Interviewer: The target is an SH3 domain-containing protein from Lactococcus petauri: ILRIPDASTPSPSGQGAGTYKVTASTLNVRDYPSTKKGKVVAAYSFGQSVNISEVITSEGMKWGTYTSYSGAKRYISMDYLKK

The starting antibody Fv, with heavy (HC) and light (LC) chains each numbered sequentially, is: VH: QVQLTESGPGLVAPSQSLSITCTVSGFSLTSSIIHWVRQPPGKGLEWLVVIEYNDDKKYNSALKSRLSISKDNSKSQVFLKMNSLQTDDTAMYYCARMGAETYWGQGTTLTVSS VL: DIELTQSPATLSVTPGDSVSLSCRASQSVDDFLHWYQQKSHESPRLLIKYANELMSGIPSRFSGSGSGTDFTLSINSVETEDFGMYFCQQLYNSPYTFGGGTKLEIK

Backbone model:
Amino acid sequence: ILRIPDASTPSPSGQGAGTYKVTASTLNVRDYPSTKKGKVVAAYSFGQSVNISEVITSEGMKWGTYTSYSGAKRYISMDYLKK
Amino acid sequence: QVQLTESGPGLVAPSQSLSITCTVSGFSLTSSIIHWVRQPPGKGLEWLVVIEYNDDKKYNSALKSRLSISKDNSKSQVFLKMNSLQTDDTAMYYCARMGAETYWGQGTTLTVSS
Amino acid sequence: DIELTQSPATLSVTPGDSVSLSCRASQSVDDFLHWYQQKSHESPRLLIKYANELMSGIPSRFSGSGSGTDFTLSINSVETEDFGMYFCQQLYNSPYTFGGGTKLEIK
Repeated sequence: ILRIPDASTPSPSGQGAGTYKVTASTLNVRDYPSTKKGKVVAAYSFGQSVNISEVITSEGMKWGTYTSYSGAKRYISMDYLKK
Repeated sequence: QVQLTESGPGLVAPSQSLSITCTVSGFSLTSSIIHWVRQPPGKGLEWLVVIEYNDDKKYNSALKSRLSISKDNSKSQVFLKMNSLQTDDTAMYYCARMGAETYWGQGTTLTVSS
Repeated sequence: DIELTQSPATLSVTPGDSVSLSCRASQSVDDFLHWYQQKSHESPRLLIKYANELMSGIPSRFSGSGSGTDFTLSINSVETEDFGMYFCQQLYNSPYTFGGGTKLEIK
């Protein structure tokens, strides 16, 4: 599981890049794809849209990645996103 | 592999308190949303409470005054407490992770009886 | 609270019949409606998420439709393994209520 790049693997509910809707009340955005090492830098609310550029796997979780308005790379769990 | 397991006291007297633990594995509580649901014998599913990964909590409106929920991320455990038990609180109690995939524990039975 | 009303309460059918189960919400839940199957002495099993998305491992004879307030779970050609309880749940707004259930039983 730790060896396969997520970007090239189909997902059960959706694909890599695209517009997703947030399904949790609050969904954290992190500066690194890890719940241990990644600092929470922002959050989305239920029903908001987020544009994901790529889906990767890190620490057994699928993370959507995108570039913020300021140019910073951001990471958000795919567990609470839907198309 | 994702797993949730409930453990509780089984039998409790009326007016006492319930404490049930949901132990999880295969995922991190710091990025997960955990729900509690109960089912009285022969009846339907009743949603009780959710704890978000940021510790936000939402409660069943009718039970809010008697319910509390907490978690310990380092132990991978979520705790449900219900006060002032009555016989109609007799049910199977489940914890569940409801995300892109949904996983339920096997449930633990609570009987409230003298 | 958003109330979910499932109908009929009981549906008696012969294997091979095709059936539809209804779930109606008291206010719009958009497509945030899930369908579960529950057999005796088992935990609920998610069949359909977000109104119409069939879960991996669920037979293609199951399908879901609807949005807003009116939702349908369809079973094309019921098999003996399909008998049991069916519940809908909305995940649009807390409290995340369930419907009262439909019992699918052999005629």

Designer: All structures and outcomes here are model predictions, untested by experiment.

Interviewer: The first mutant is HC I34V/E52Y. Ile34 in CDR-H1 has no lasting target contact, while Glu52 in CDR-H2 hydrogen-bonds to target Ser25. Could this give a tighter hold?

Designer: No, the predicted hold is far looser. Tyr52 rests against target Ala24 and Ser25 without the hydrogen bond. That loss may matter, though Val34 could share the blame.

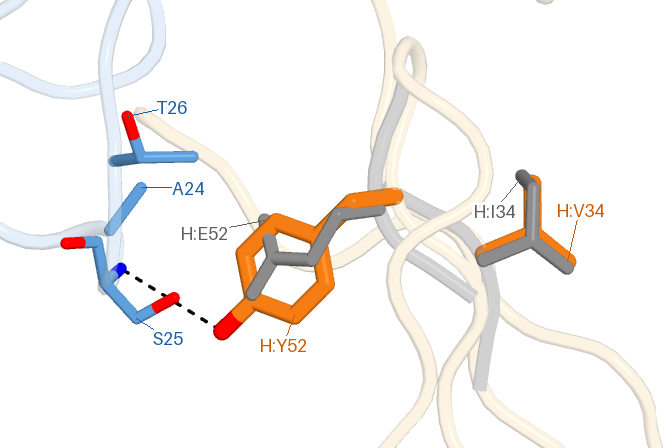
HC I34V/E52Y near target Ala24, Ser25 and Thr26, with old side chains gray, new ones orange and target residues blue. In every panel, a dashed line is a polar contact in that particular model; the text counts only contacts that most of the models share.

Interviewer: HC Gly99 in CDR-H3 only grazes target Asp79 and Tyr80. Is G99R expected to bind less well than the starting design?

Designer: Yes, much weaker binding is predicted, and no reliable pose emerges. Arginine could complement the aspartate's charge, but perhaps it lacks room, or the loop needs glycine's flexibility.

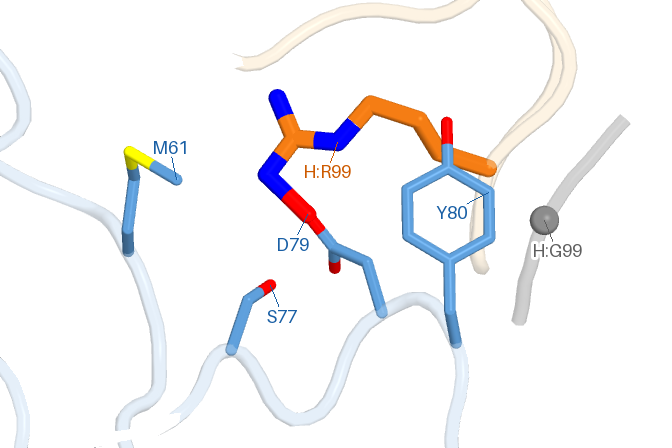
HC G99R with target Met61, Ser77, Asp79 and Tyr80.

Interviewer: Nearby, HC Arg97 forms a salt bridge with target Asp79. Would R97N tighten or loosen the grip?

Designer: Loosen it greatly, the prediction says. Short, neutral Asn97 only brushes target Tyr80, so the missing charge pair probably hurts in this setting.

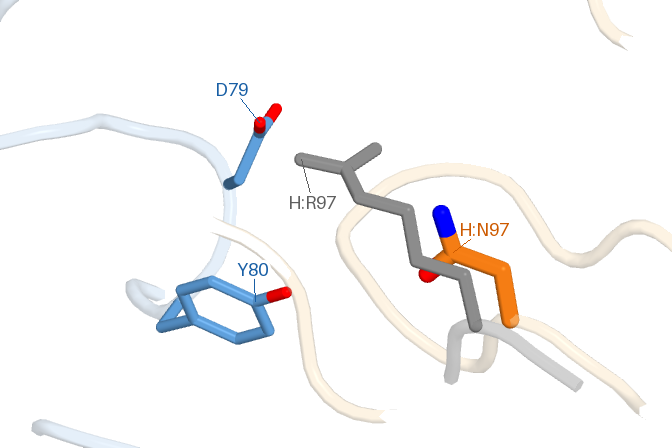
HC R97N with target Asp79 and Tyr80.

Interviewer: Take HC E52D/A100Y. Glu52 bonds to target Ser25, and Ala100 in CDR-H3 sits against target Asp79, their backbones hydrogen-bonded. Is binding unchanged?

Designer: No, predicted binding goes down. The shorter Asp52 loses Ser25. Tyr100 keeps a backbone bond to Asp79 and reaches target Val55, Lys62 and Met78, but the pose shifts, and HC Ile33 loses its backbone bond to target Tyr80. Either change could be responsible.

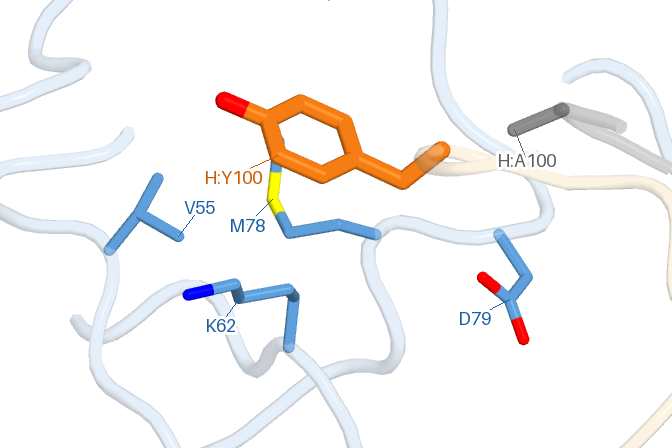
HC A100Y with target Val55, Lys62, Met78 and Asp79.

Interviewer: LC Tyr92 in CDR-L3 leans on target Phe46. Could Y92N strengthen the hold?

Designer: No, the modelled hold is looser. Asn92 hardly reaches Phe46, and a small polar amide is probably a poor substitute for a ring against that greasy side chain.

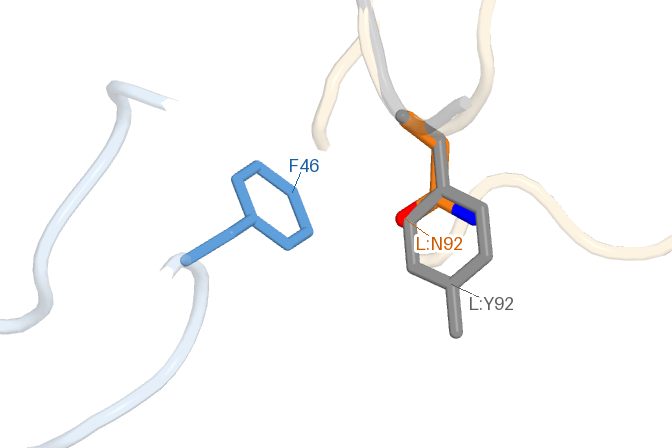
LC Y92N with target Phe46.

Interviewer: HC Ser31 in CDR-H1 lies against target Met61. Would you expect S31K to bind less well?

Designer: Yes, weaker binding is expected, although Lys31 keeps Met61 and adds target Thr35. The contacts don't explain this; possibly a charge is awkward between those uncharged residues.

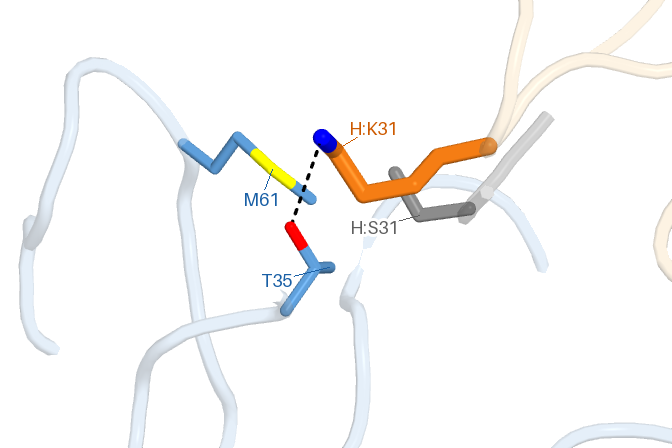
HC S31K with target Thr35 and Met61.

Interviewer: Its neighbour, HC Ser32, just skims target Tyr80. Would S32G tighten or loosen things?

Designer: Loosen them sharply, as computed. Gly32 still skims Tyr80, but HC Ile33 comes away from target Ala24. Serine may help shape the loop that positions Ile33.

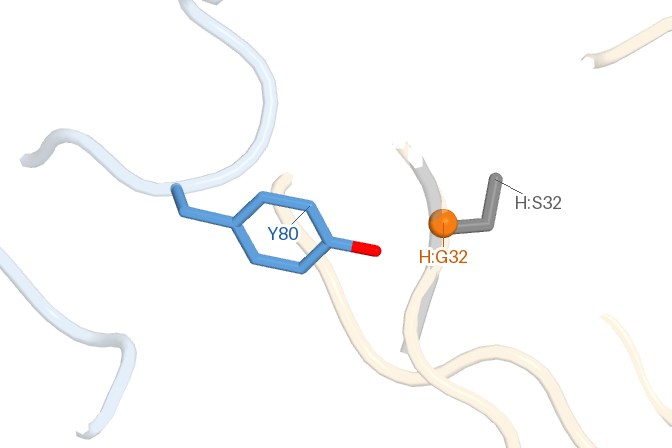
HC S32G with target Tyr80.

Interviewer: Back to HC Arg97 and its salt bridge to target Asp79. Does R97K leave binding unchanged?

Designer: Yes, predicted binding is about the same. Lys97 keeps the bridge, suggesting either long, positive side chain can serve. The starting design remains the best design so far.

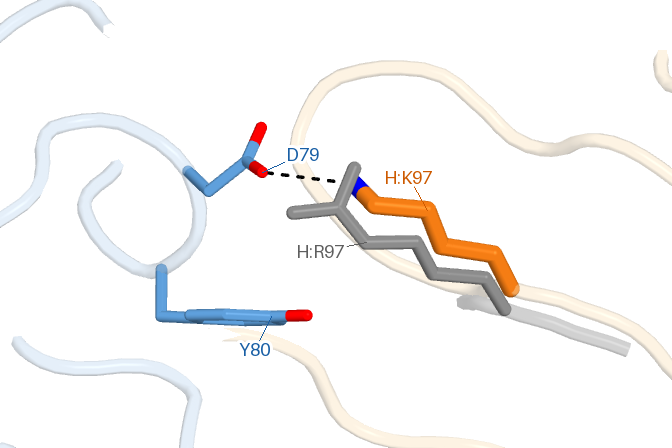
HC R97K with target Asp79 and Tyr80.

Interviewer: Now HC K58A with LC E53I. Lys58 in CDR-H2 faintly touches target Ser25, and Glu53 in CDR-L2 has no consistent contact. Could the pair hold tighter?

Designer: No, the predicted hold is looser. Neither new residue engages the target steadily. Removing two charges might act indirectly, but the contacts offer no clear explanation.

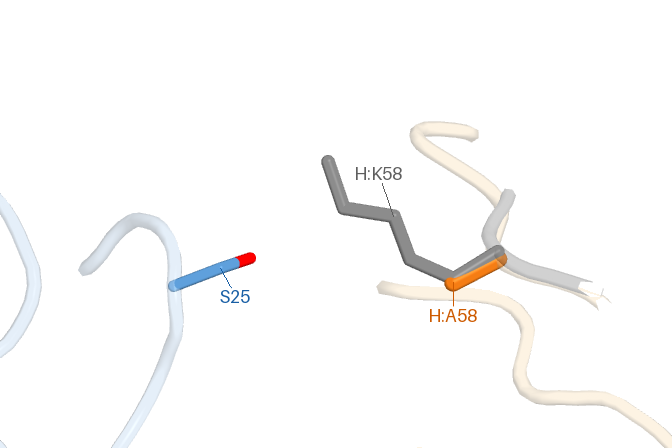
HC K58A with target Ser25.

Interviewer: In CDR-H1, Thr30 hydrogen-bonds to target Thr35, and Ser31 meets target Met61. Is weaker binding predicted for HC T30Y/S31G?

Designer: No, better binding is predicted, and this becomes the best design so far. Tyr30 lies against target Thr35 and Lys36, while Gly31 makes only glancing contacts. Broader packing may outweigh the lost bond, or glycine may let the loop settle; the two effects can't be separated.

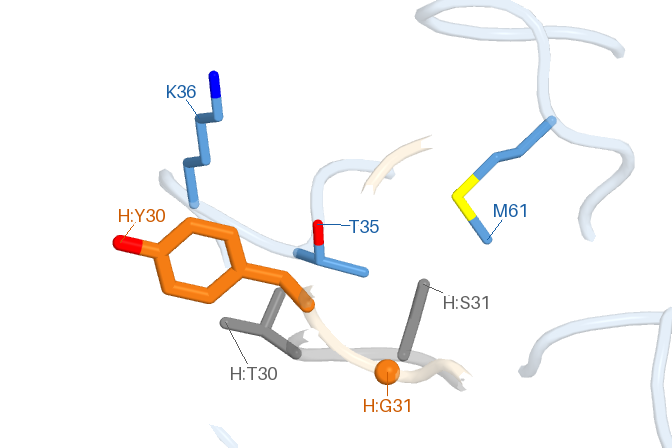
HC T30Y/S31G with target Thr35, Lys36 and Met61.

Interviewer: In that design, HC Tyr53 in CDR-H2 covers target Leu27, Asn28 and Tyr80. Would Y53L tighten or loosen the grip?

Designer: Tighten it, by prediction, so Leu53 joins Tyr30 and Gly31 in the best design so far. It packs against Leu27, while HC Asn54 leaves target Thr26. With less contact overall, I infer that a compact hydrophobic side chain fits this strand better.

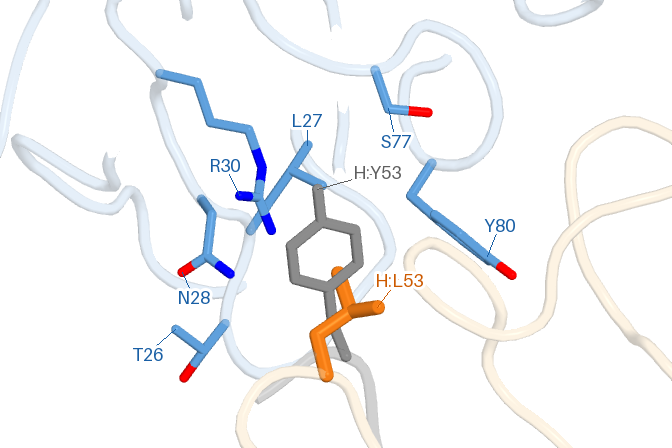
HC Y53L with target Thr26, Leu27, Asn28 and Tyr80.

Interviewer: LC Tyr50 in CDR-L2 rests on target Thr23 and Lys82, and LC Tyr92 on target Phe46. Does Y50Q/Y92R leave binding as it is?

Designer: No, predicted binding falls steeply, with no dependable pose. Two aromatic surfaces go at once. Losing the ring at 92 fits the earlier asparagine result, but Gln50's share is unknown.

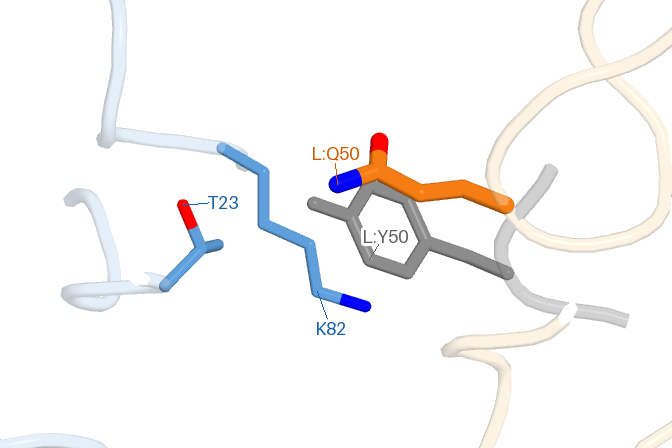
LC Y50Q with target Thr23 and Lys82.

Interviewer: LC Asp31 in CDR-L1 makes a salt bridge with target Lys82. Could D31W give a firmer hold?

Designer: No, the computed hold is far looser. Trp31 lies along target Lys21 and Lys82, and LC Glu53 takes over the bridge, but LC Phe32 loses Lys82. A bulky neutral ring probably disrupts a spot suited to an acid.

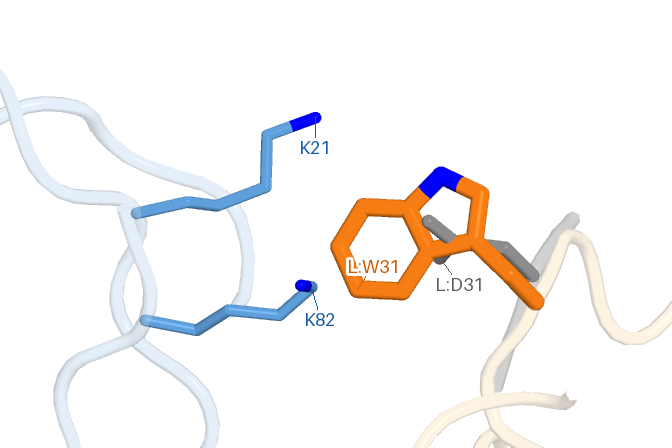
LC D31W with target Lys21 and Lys82.

Interviewer: Consider HC Y30M/R97N. Tyr30 currently contacts target Lys36, and Arg97 pairs with target Asp79. Is this mutant predicted to bind less well than the best design so far?

Designer: No, comparable binding is expected, and neither change is kept. Met30 settles on target Thr35, HC Asn54 regains target Thr26, and Asn97 again gives up the bridge. Since R97N alone was so costly earlier, either methionine compensates or the improved design depends less on that bridge.

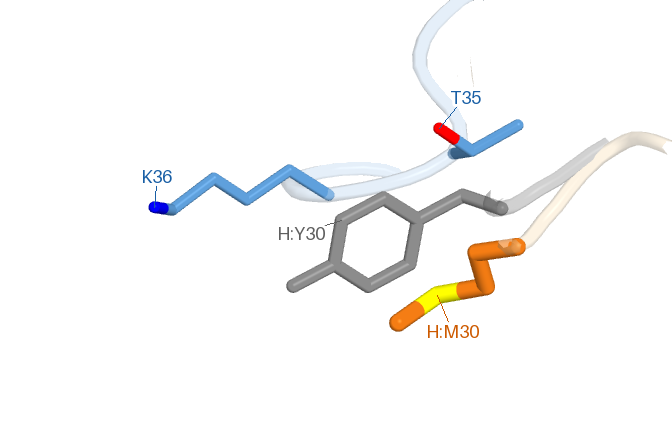
HC Y30M with target Thr35 and Lys36.

Interviewer: What about HC Y30M/D56Q? Tyr30 is against target Lys36, and Asp56 in CDR-H2 grazes target Thr26. Tighter or looser?

Designer: Tighter, in the prediction, and both changes enter the best design so far. Met30 lies on target Thr35, Gln56 brushes target Ser25, and HC Lys58 gains a hydrogen bond to Ser25. Methionine's flexible packing or that new bond could help, but neither change is tested alone.

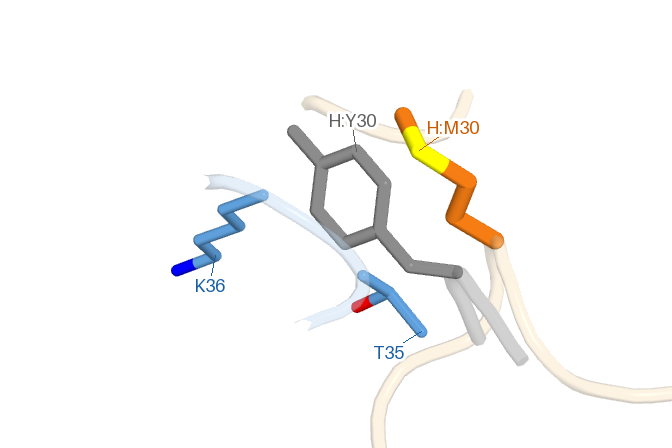
HC Y30M, from the Y30M/D56Q mutant, with target Thr35 and Lys36.

Interviewer: LC Phe32 in CDR-L1 spans target Lys21, Thr23, Phe46 and Lys82, while LC Leu91 in CDR-L3 scarcely meets Phe46. Does F32L/L91H leave binding unchanged?

Designer: No, modelled binding goes down. Leu32 retains only Phe46 and Lys82, His91 stays marginal, and HC Asn54 and Lys58 lose their bonds to target Asn28 and Ser25. Leucine probably covers too little of this broad patch, though histidine may contribute.

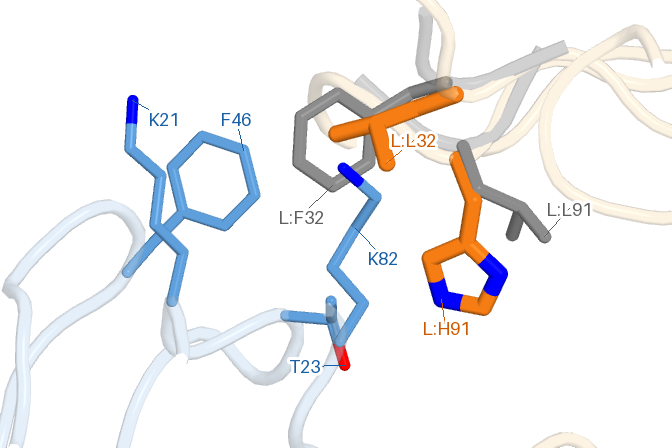
LC F32L/L91H with target Lys21, Thr23, Phe46 and Lys82.

Interviewer: Next is HC A100N with LC D31E. Ala100 holds target Asp79 through packing and a backbone bond, and Asp31 bridges to target Lys82. Could these tighten the hold?

Designer: No, the predicted hold stays similar, so they aren't adopted. Asn100 keeps Asp79 and adds bonds to the backbone of target Met78 and Leu81, and Glu31 bridges both target Lys21 and Lys82. However, HC Asn54 loses target Asn28 and LC Phe32 loses Lys21, so gains and losses may cancel.

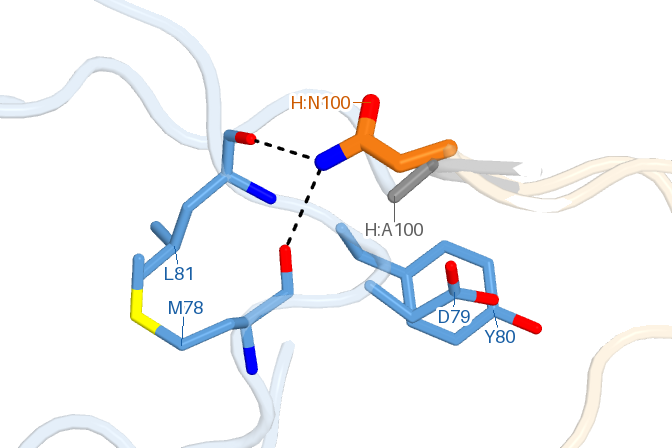
HC A100N with target Met78, Asp79, Tyr80 and Leu81.

Interviewer: HC Leu53 now nestles against target Leu27 and Tyr80. Would one expect L53K to bind less well?

Designer: Yes, far weaker binding is predicted, and no convincing pose appears. Burying a charge against those largely hydrophobic residues is likely costly.

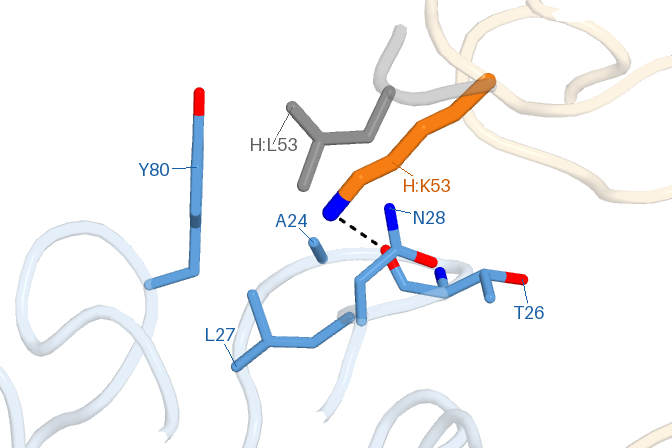
HC L53K with target Ala24, Thr26, Leu27, Asn28 and Tyr80.

Interviewer: Which design comes out best overall?

Designer: The one carrying HC T30M/S31G/Y53L/D56Q, with the LC unchanged. It is predicted to bind far better than the start, with a confidently modelled interface: VH: QVQLTESGPGLVAPSQSLSITCTVSGFSLMGSIIHWVRQPPGKGLEWLVVIELNDQKKYNSALKSRLSISKDNSKSQVFLKMNSLQTDDTAMYYCARMGAETYWGQGTTLTVSS VL: DIELTQSPATLSVTPGDSVSLSCRASQSVDDFLHWYQQKSHESPRLLIKYANELMSGIPSRFSGSGSGTDFTLSINSVETEDFGMYFCQQLYNSPYTFGGGTKLEIK

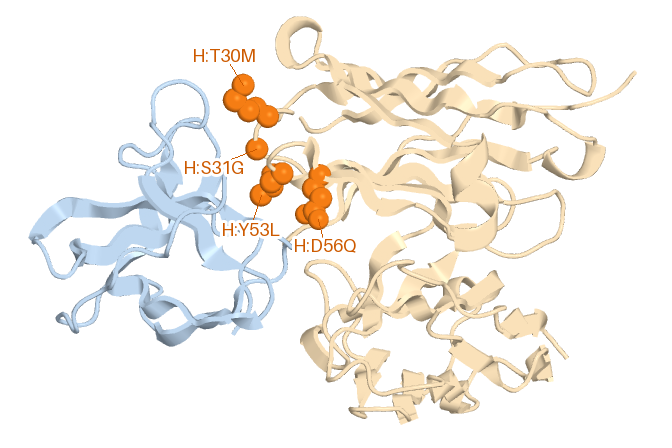
The final complex, target pale blue and binder pale orange, with side chains that differ from the start as orange spheres.

Interviewer: So what does this target want from a binder?

Designer: The predictions favor hydrophobic packing flanked by matched polar contacts. On the HC, that means leucine at 53 against target Leu27 and Tyr80, and Ile33 against target Ala24 and Tyr80, apparently supported by Ser32. Methionine at 30 sits on target Thr35, beside Gly31. Glu52 and Lys58 bond to target Ser25, and Asn54 to target Asn28, though Gln56's own role is unresolved. At target Asp79, the predictions favor Ala100's backbone bond and arginine or lysine at 97, although that charge may be dispensable in some combinations.

On the LC, they favor keeping the rings of Phe32, Tyr50 and Tyr92 over target Lys21, Thr23, Phe46 and Lys82, with an acid at 31 facing Lys82. They disfavor lysine at HC 31 or 53, glycine at HC 32, arginine at HC 99 and tryptophan at LC 31. Extra contacts alone don't assure better predicted binding.